The target was a pyridoxamine 5'-phosphate oxidase N-terminal domain-containing protein from an unclassified Elusimicrobiota bacterium. Its binding site consisted mostly of loops, with a few strand and helix residues.

Target sequence: MEKSAILKEAWARLQGPGVFTTVDQAGNPNSVYVLGMKLLADGRIAVMDNYFSKTRANIKNGSRGSFLFLTGPHEPYQAKGPLAYLESGPEYEELKASVPERFPRLAAVLLTVEELYSGARKLV

Starting binder, a 115-residue nanobody: EVQLVESGGGLVQAGESLRLSCAASGSSSFFFEMGWYRQPPGKQREGVAAIEFFGGTTYAESVKGRFAISKANAKNTVYLQMNSLRPEDTAVYYCKVERMKGDYWGQGTQVTVSS

The site took in the target's Leu14 to Pro17 loop, a largely hydrophobic stretch around Tyr33, Leu35 and Met37, and a segment from Ser98 to Phe103 that carried the positively charged Arg102. Numbering here is sequential along each chain, without an antibody scheme.

A script chose the substitutions, and each design was compared with its parent, the best design up to that point. All structures and outcomes came from a model's predictions, and none was measured at the bench.

The first design, p.Phe32Tyr in the binder's CDR1, was predicted to weaken binding. Phe32 had nestled against target Leu35, Gly36, Pro100 and Phe103, but with tyrosine the binder could not be placed reliably. The added hydroxyl may have been hard to accommodate in such nonpolar surroundings. Phe32 stayed.

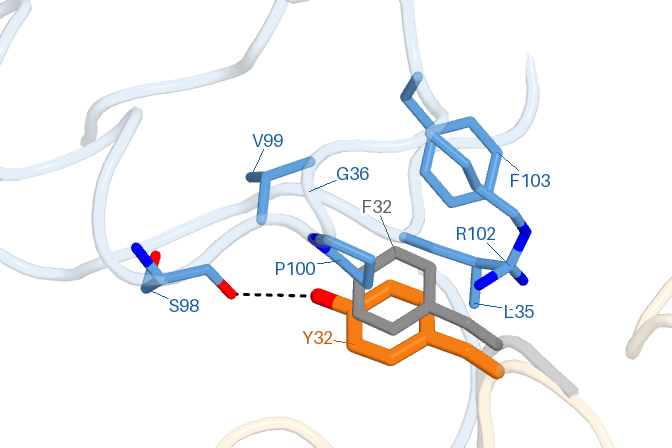
The p.Phe32Tyr substitution, with the old side chain in gray, the new one in orange, and target residues including Leu35, Pro100 and Phe103 in blue. The close-ups each come from a single predicted structure, whose polar contacts are dashed; the description keeps to bonds found in a majority of the models.

Pairing p.Phe53Tyr in CDR2 with p.Arg99Thr in CDR3 increased predicted affinity. Tyr53 lay against target Pro17 and Leu35, just as phenylalanine had. Thr99 grazed target Ser98, whereas arginine had made no lasting contact, and binder Ser29 now met target Gln15. These modest changes did not reveal which substitution mattered. Both went into the new parent.

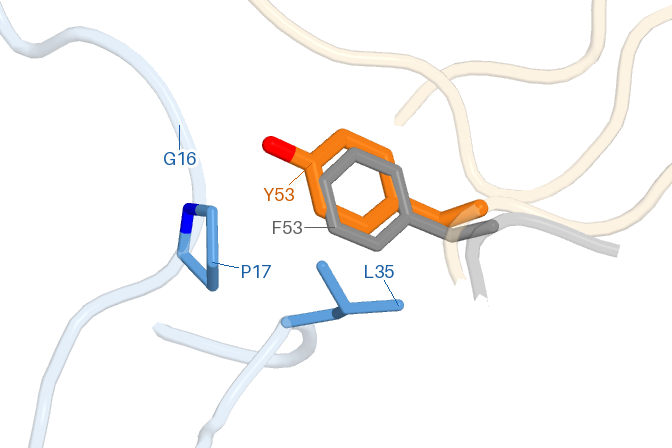
The p.Phe53Tyr substitution beside target Gly16, Pro17 and Leu35.

With p.Met100Phe in CDR3, predicted affinity decreased. The parent's methionine rested on target Ser98, which the phenylalanine only brushed. A flexible chain probably followed this surface better than a rigid ring, and Met100 was retained.

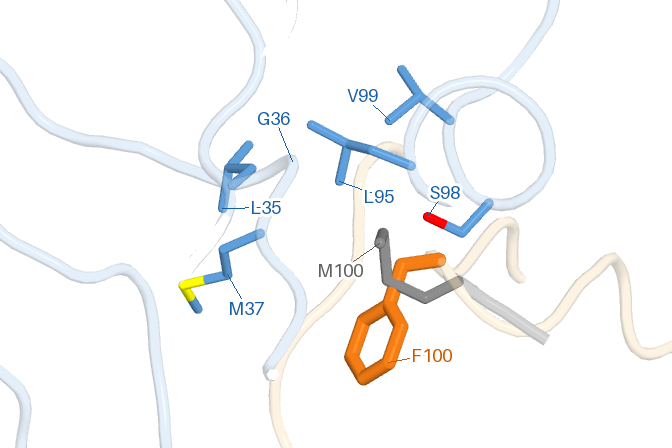
The p.Met100Phe substitution near target Gly36, Met37, Ser98 and Val99.

The CDR2 combination of p.Tyr53Leu and p.Phe54Met was predicted to weaken binding sharply. Both parental rings had covered target Pro17 and Leu35, with Phe54 also reaching target Tyr33. The variant had no dependable binding arrangement and was dropped. Since both replacements were hydrophobic, the result suggested that flat aromatic shape mattered at one or both positions.

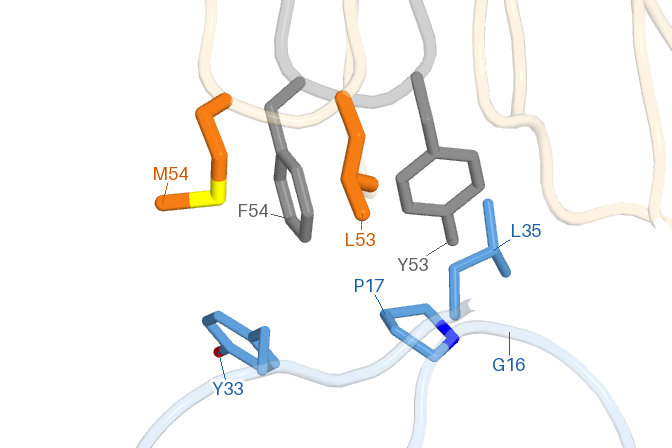
The p.Tyr53Leu and p.Phe54Met substitutions with target Pro17, Tyr33 and Leu35.

At the same positions, p.Tyr53Phe with p.Phe54Asn greatly decreased predicted affinity. Packing over target Pro17, Tyr33 and Leu35 gave way to an uncertain placement, and the parent stood. The starting binder had accommodated Phe53, so the likelier cause was Asn54, a small polar residue in place of a broad nonpolar ring.

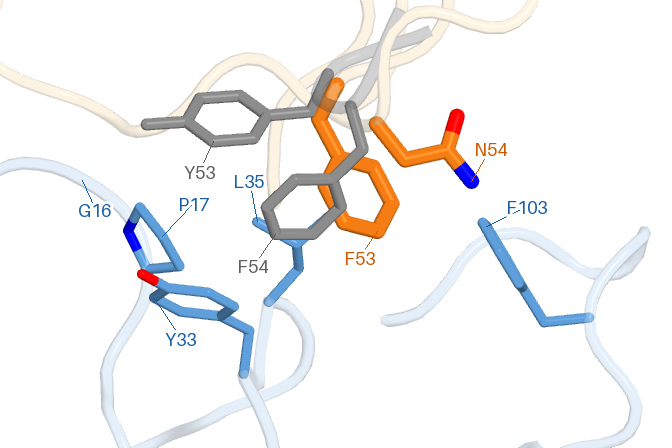
The p.Tyr53Phe and p.Phe54Asn variant laid onto the parent's pose, near target Pro17, Tyr33 and Leu35.

Next came p.Phe32Tyr with p.Phe54Ile, which was predicted to weaken binding severely. The original phenylalanines had both touched target Leu35, one extending to Phe103 and the other to Tyr33. No trustworthy complex emerged, and neither substitution was kept. Tyr32 had already been unfavorable alone, and the branched isoleucine may have added to that cost.

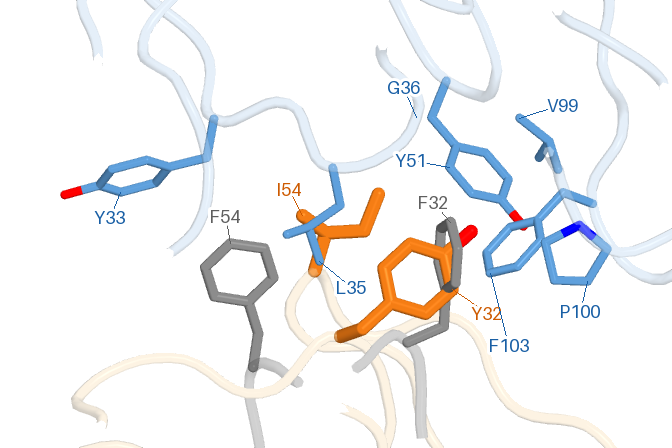
The p.Phe32Tyr and p.Phe54Ile substitutions among target Tyr33, Leu35, Pro100 and Phe103.

In CDR1, p.Ser29Asn left predicted affinity essentially unchanged. Asparagine preserved serine's contact with target Gln15 and added a hydrogen bond to the backbone of target Leu14. Polar groups give up bonds to water when they pair with each other, which might explain why the extra bond brought no clear benefit. The parent kept Ser29.

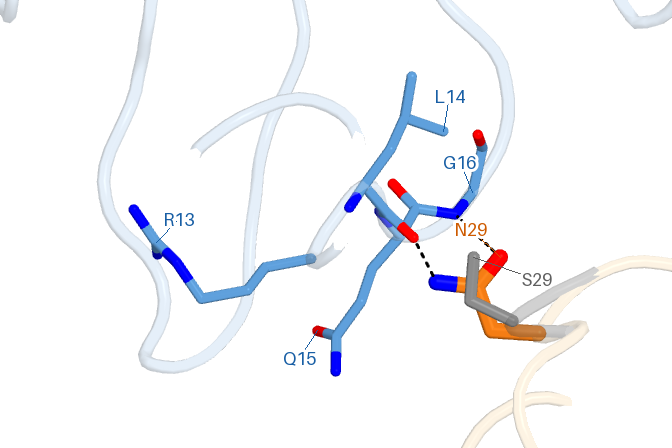
The p.Ser29Asn substitution alongside target Leu14, Gln15 and Gly16.

Combining p.Ser29Phe with p.Phe54Asn produced a large decrease in predicted affinity. In the parent, Ser29 had touched target Gln15 and Phe54 had covered the patch around target Tyr33. The variant could not be positioned with confidence and was discarded. Asn54 was again a suspect, though a bulky ring at position 29 could also have contributed.

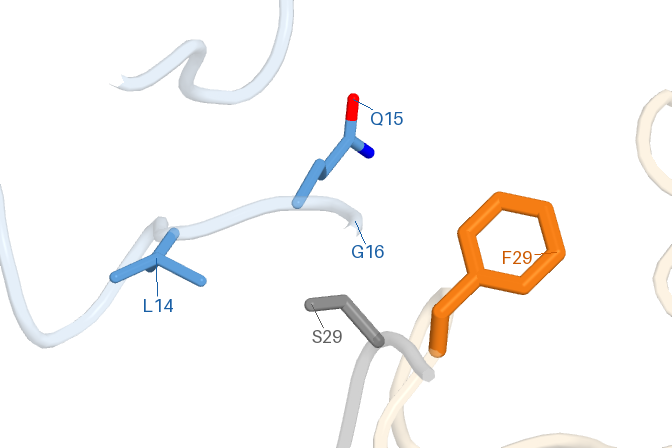
The p.Ser29Phe substitution, with the variant laid onto the parent's pose, beside target Leu14, Gln15 and Gly16.

A design carrying p.Phe30Asp in CDR1 and p.Glu98Asp in CDR3 was predicted to bind far more weakly. Phe30 had leaned on target Gly16, Leu35 and Met37, while Glu98 had contacted target Pro100 and formed a salt bridge with Arg102. The variant's contacts were too uncertain to read. A charge beside hydrophobic residues, a shorter reach toward the arginine, or both could have been responsible. Neither substitution went forward.

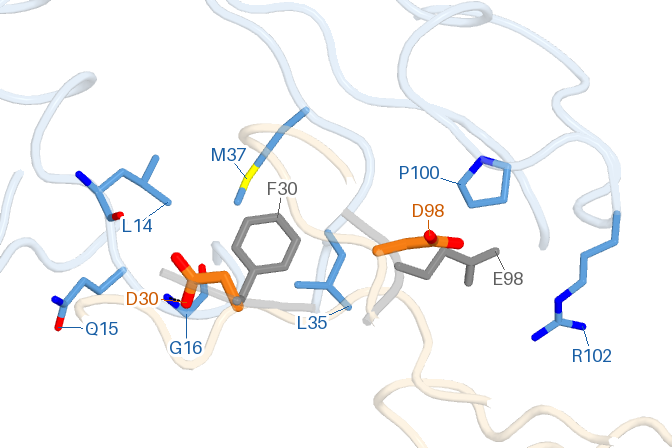
The p.Phe30Asp and p.Glu98Asp substitutions with target Gly16, Leu35, Met37, Pro100 and Arg102.

On its own, p.Phe30Asn was predicted to strengthen binding. Asparagine gave up the ring's contacts with target Leu35 and Met37, but stayed against Gly16 and hydrogen-bonded to its backbone. Binder Ser29 also lost touch with target Gln15. Glycine leaves its backbone unusually accessible, and a neutral amide able to pair with it apparently outweighed the lost packing. This design became the parent.

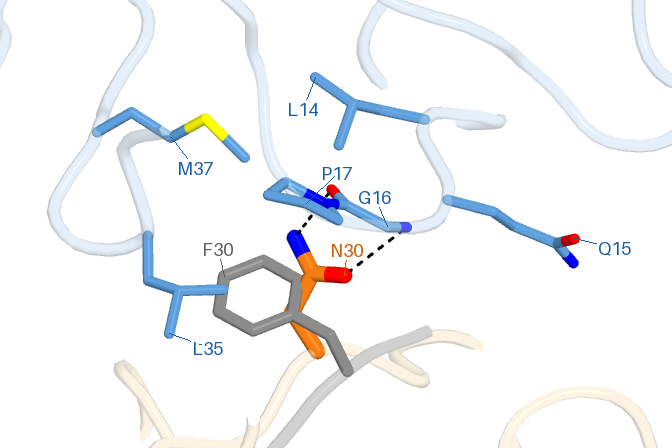
The p.Phe30Asn substitution near target Gly16, Leu35 and Met37.

Predicted affinity decreased when p.Phe54Trp was combined with p.Thr99Ile. Tryptophan still lay on target Pro17 and Tyr33 but lacked phenylalanine's contact with Leu35. Ile99, like threonine, merely skimmed target Ser98. A poorer fit of the larger ring was a plausible cause, although the two substitutions were not separated. The parent was unchanged.

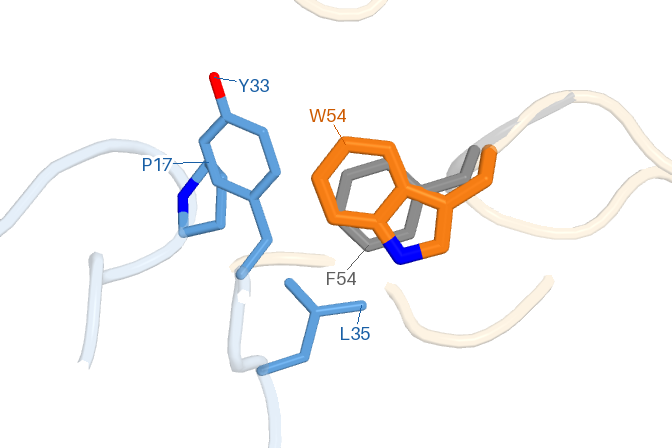
The p.Phe54Trp substitution beside target Pro17, Tyr33 and Leu35.

Two CDR1 substitutions, p.Ser28Ile and p.Phe31Tyr, together increased predicted affinity. Ile28 brushed target Gln15, where the parent's serine had no consistent contact, and Tyr31 touched target Leu35 as lightly as phenylalanine had. Between them, binder Ser29 gained a backbone-to-backbone hydrogen bond with target Gly16. The pair may therefore have acted by adjusting the loop's shape, and both were carried forward.

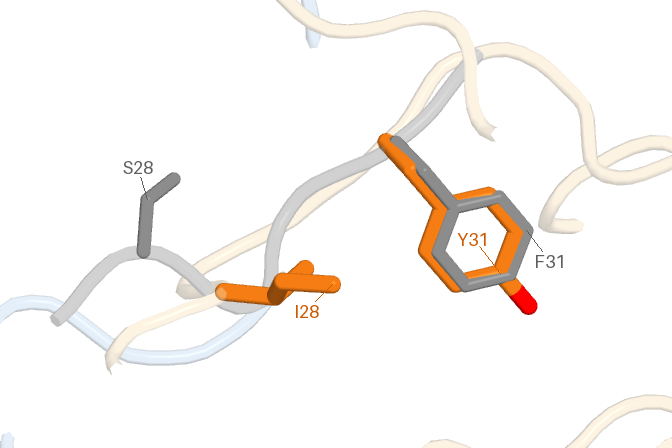
The p.Ser28Ile and p.Phe31Tyr substitutions, with no target residue close enough to be drawn.

Enlarging a CDR1 ring through p.Phe32Trp was predicted to weaken binding. Tryptophan kept the contacts with target Leu35, Gly36, Pro100 and Phe103 and added Val99, while binder Ser29 regained target Gln15. However, binder Met100 shifted onto target Leu35 and away from Gly36, Met37 and Ser98. The larger ring seemed to gain surface at its neighbor's expense, and Phe32 remained.

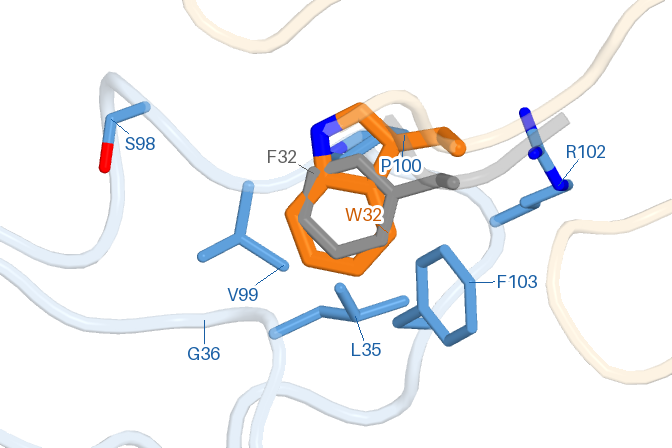
The p.Phe32Trp substitution among target Leu35, Gly36, Val99, Pro100 and Phe103.

With p.Ser29Leu and p.Phe54Tyr, predicted affinity decreased steeply. The model found no convincing placement, so neither Ser29's backbone bond to target Gly16 nor Phe54's packing around target Tyr33 had a clear counterpart. Leucine might have disturbed the loop, or the tyrosine hydroxyl might have fitted poorly. Both were set aside.

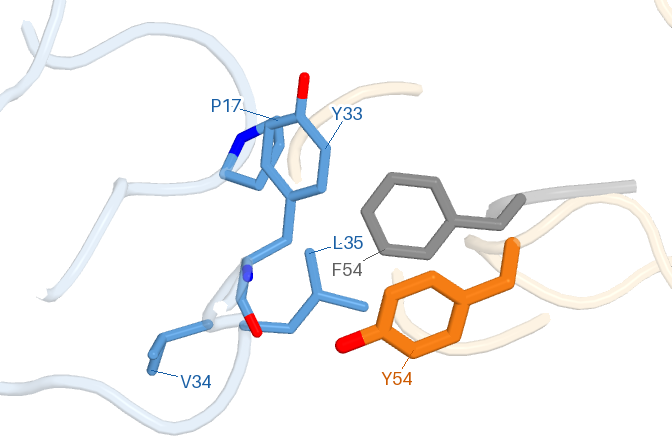
The p.Phe54Tyr substitution, with the variant laid onto the parent's pose, near target Pro17, Tyr33 and Leu35.

Introducing p.Glu33Lys with p.Phe54Leu was predicted to weaken binding greatly. Binder Glu33 had formed a salt bridge with target Arg102, and Phe54 had spanned target Pro17, Tyr33 and Leu35. The variant lacked a reliable docking position and was not kept. Lysine would be expected to repel the arginine, but that effect could not be separated from the loss of the ring.

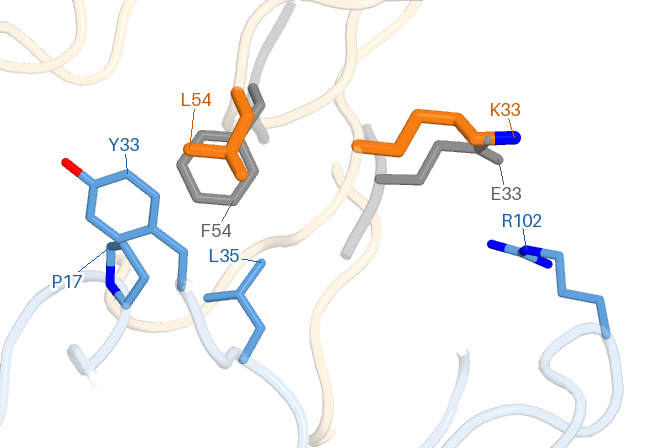
The p.Glu33Lys and p.Phe54Leu substitutions with target Pro17, Tyr33, Leu35 and Arg102.

Restoring two starting residues, through p.Asn30Phe and p.Tyr53Phe, decreased predicted affinity. In this parent, Asn30 touched target Gly16 and Leu35. Phenylalanine added Leu14 and Met37 but forfeited the hydrogen bond to Gly16. Position 53 kept its partners, while binder Ser29 and Glu33 gained packing against target Gln15 and Arg102, respectively. The result fitted the earlier preference for Asn30, though position 53 may have contributed. Neither reversion was adopted.

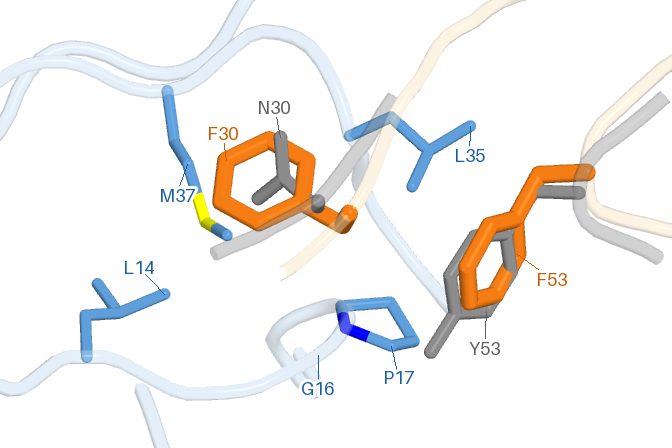
The p.Asn30Phe and p.Tyr53Phe substitutions near target Leu14, Gly16, Pro17, Leu35 and Met37.

The best design overall carried p.Ser28Ile, p.Phe30Asn, p.Phe31Tyr, p.Phe53Tyr and p.Arg99Thr. It was predicted to bind far more strongly than the starting nanobody, with moderate confidence in the modelled interface.

Its sequence: EVQLVESGGGLVQAGESLRLSCAASGSISNYFEMGWYRQPPGKQREGVAAIEYFGGTTYAESVKGRFAISKANAKNTVYLQMNSLRPEDTAVYYCKVETMKGDYWGQGTQVTVSS

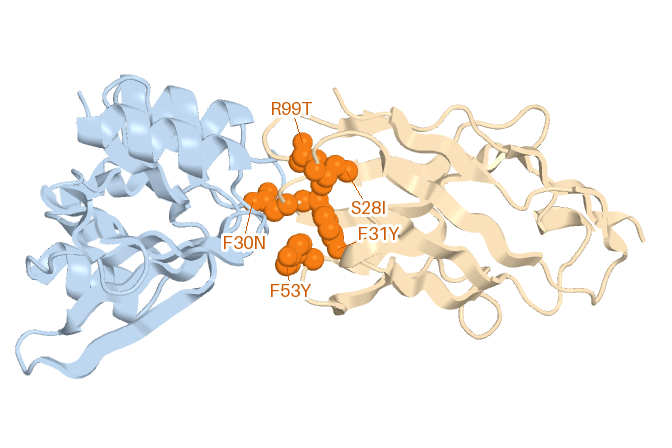
The whole final complex, with the target in pale blue, the binder in pale orange, and side chains that differ from the start as orange spheres.

For this target, the predictions favored a binder with aromatic rings gathered around target Leu35. Binder Phe32 suited the patch by target Pro100 and Phe103 better than tyrosine or tryptophan did. Binder Tyr53 and Phe54 covered target Pro17, with Phe54 reaching target Tyr33. Every design that replaced Phe54 lost predicted affinity, although each also carried another substitution. At binder position 100, flexible methionine was preferred to phenylalanine.

Around that core, the predictions favored specific polar partners: binder Asn30 and the Ser29 backbone hydrogen-bonding to target Gly16, and binder Glu33 and Glu98 pairing with target Arg102. They argued against swapping the core rings for aliphatic or polar side chains, or enlarging them simply to add contact. Less directly, since the evidence came from paired substitutions, they also discouraged placing an acid at position 30, shortening Glu98 or reversing the charge of Glu33.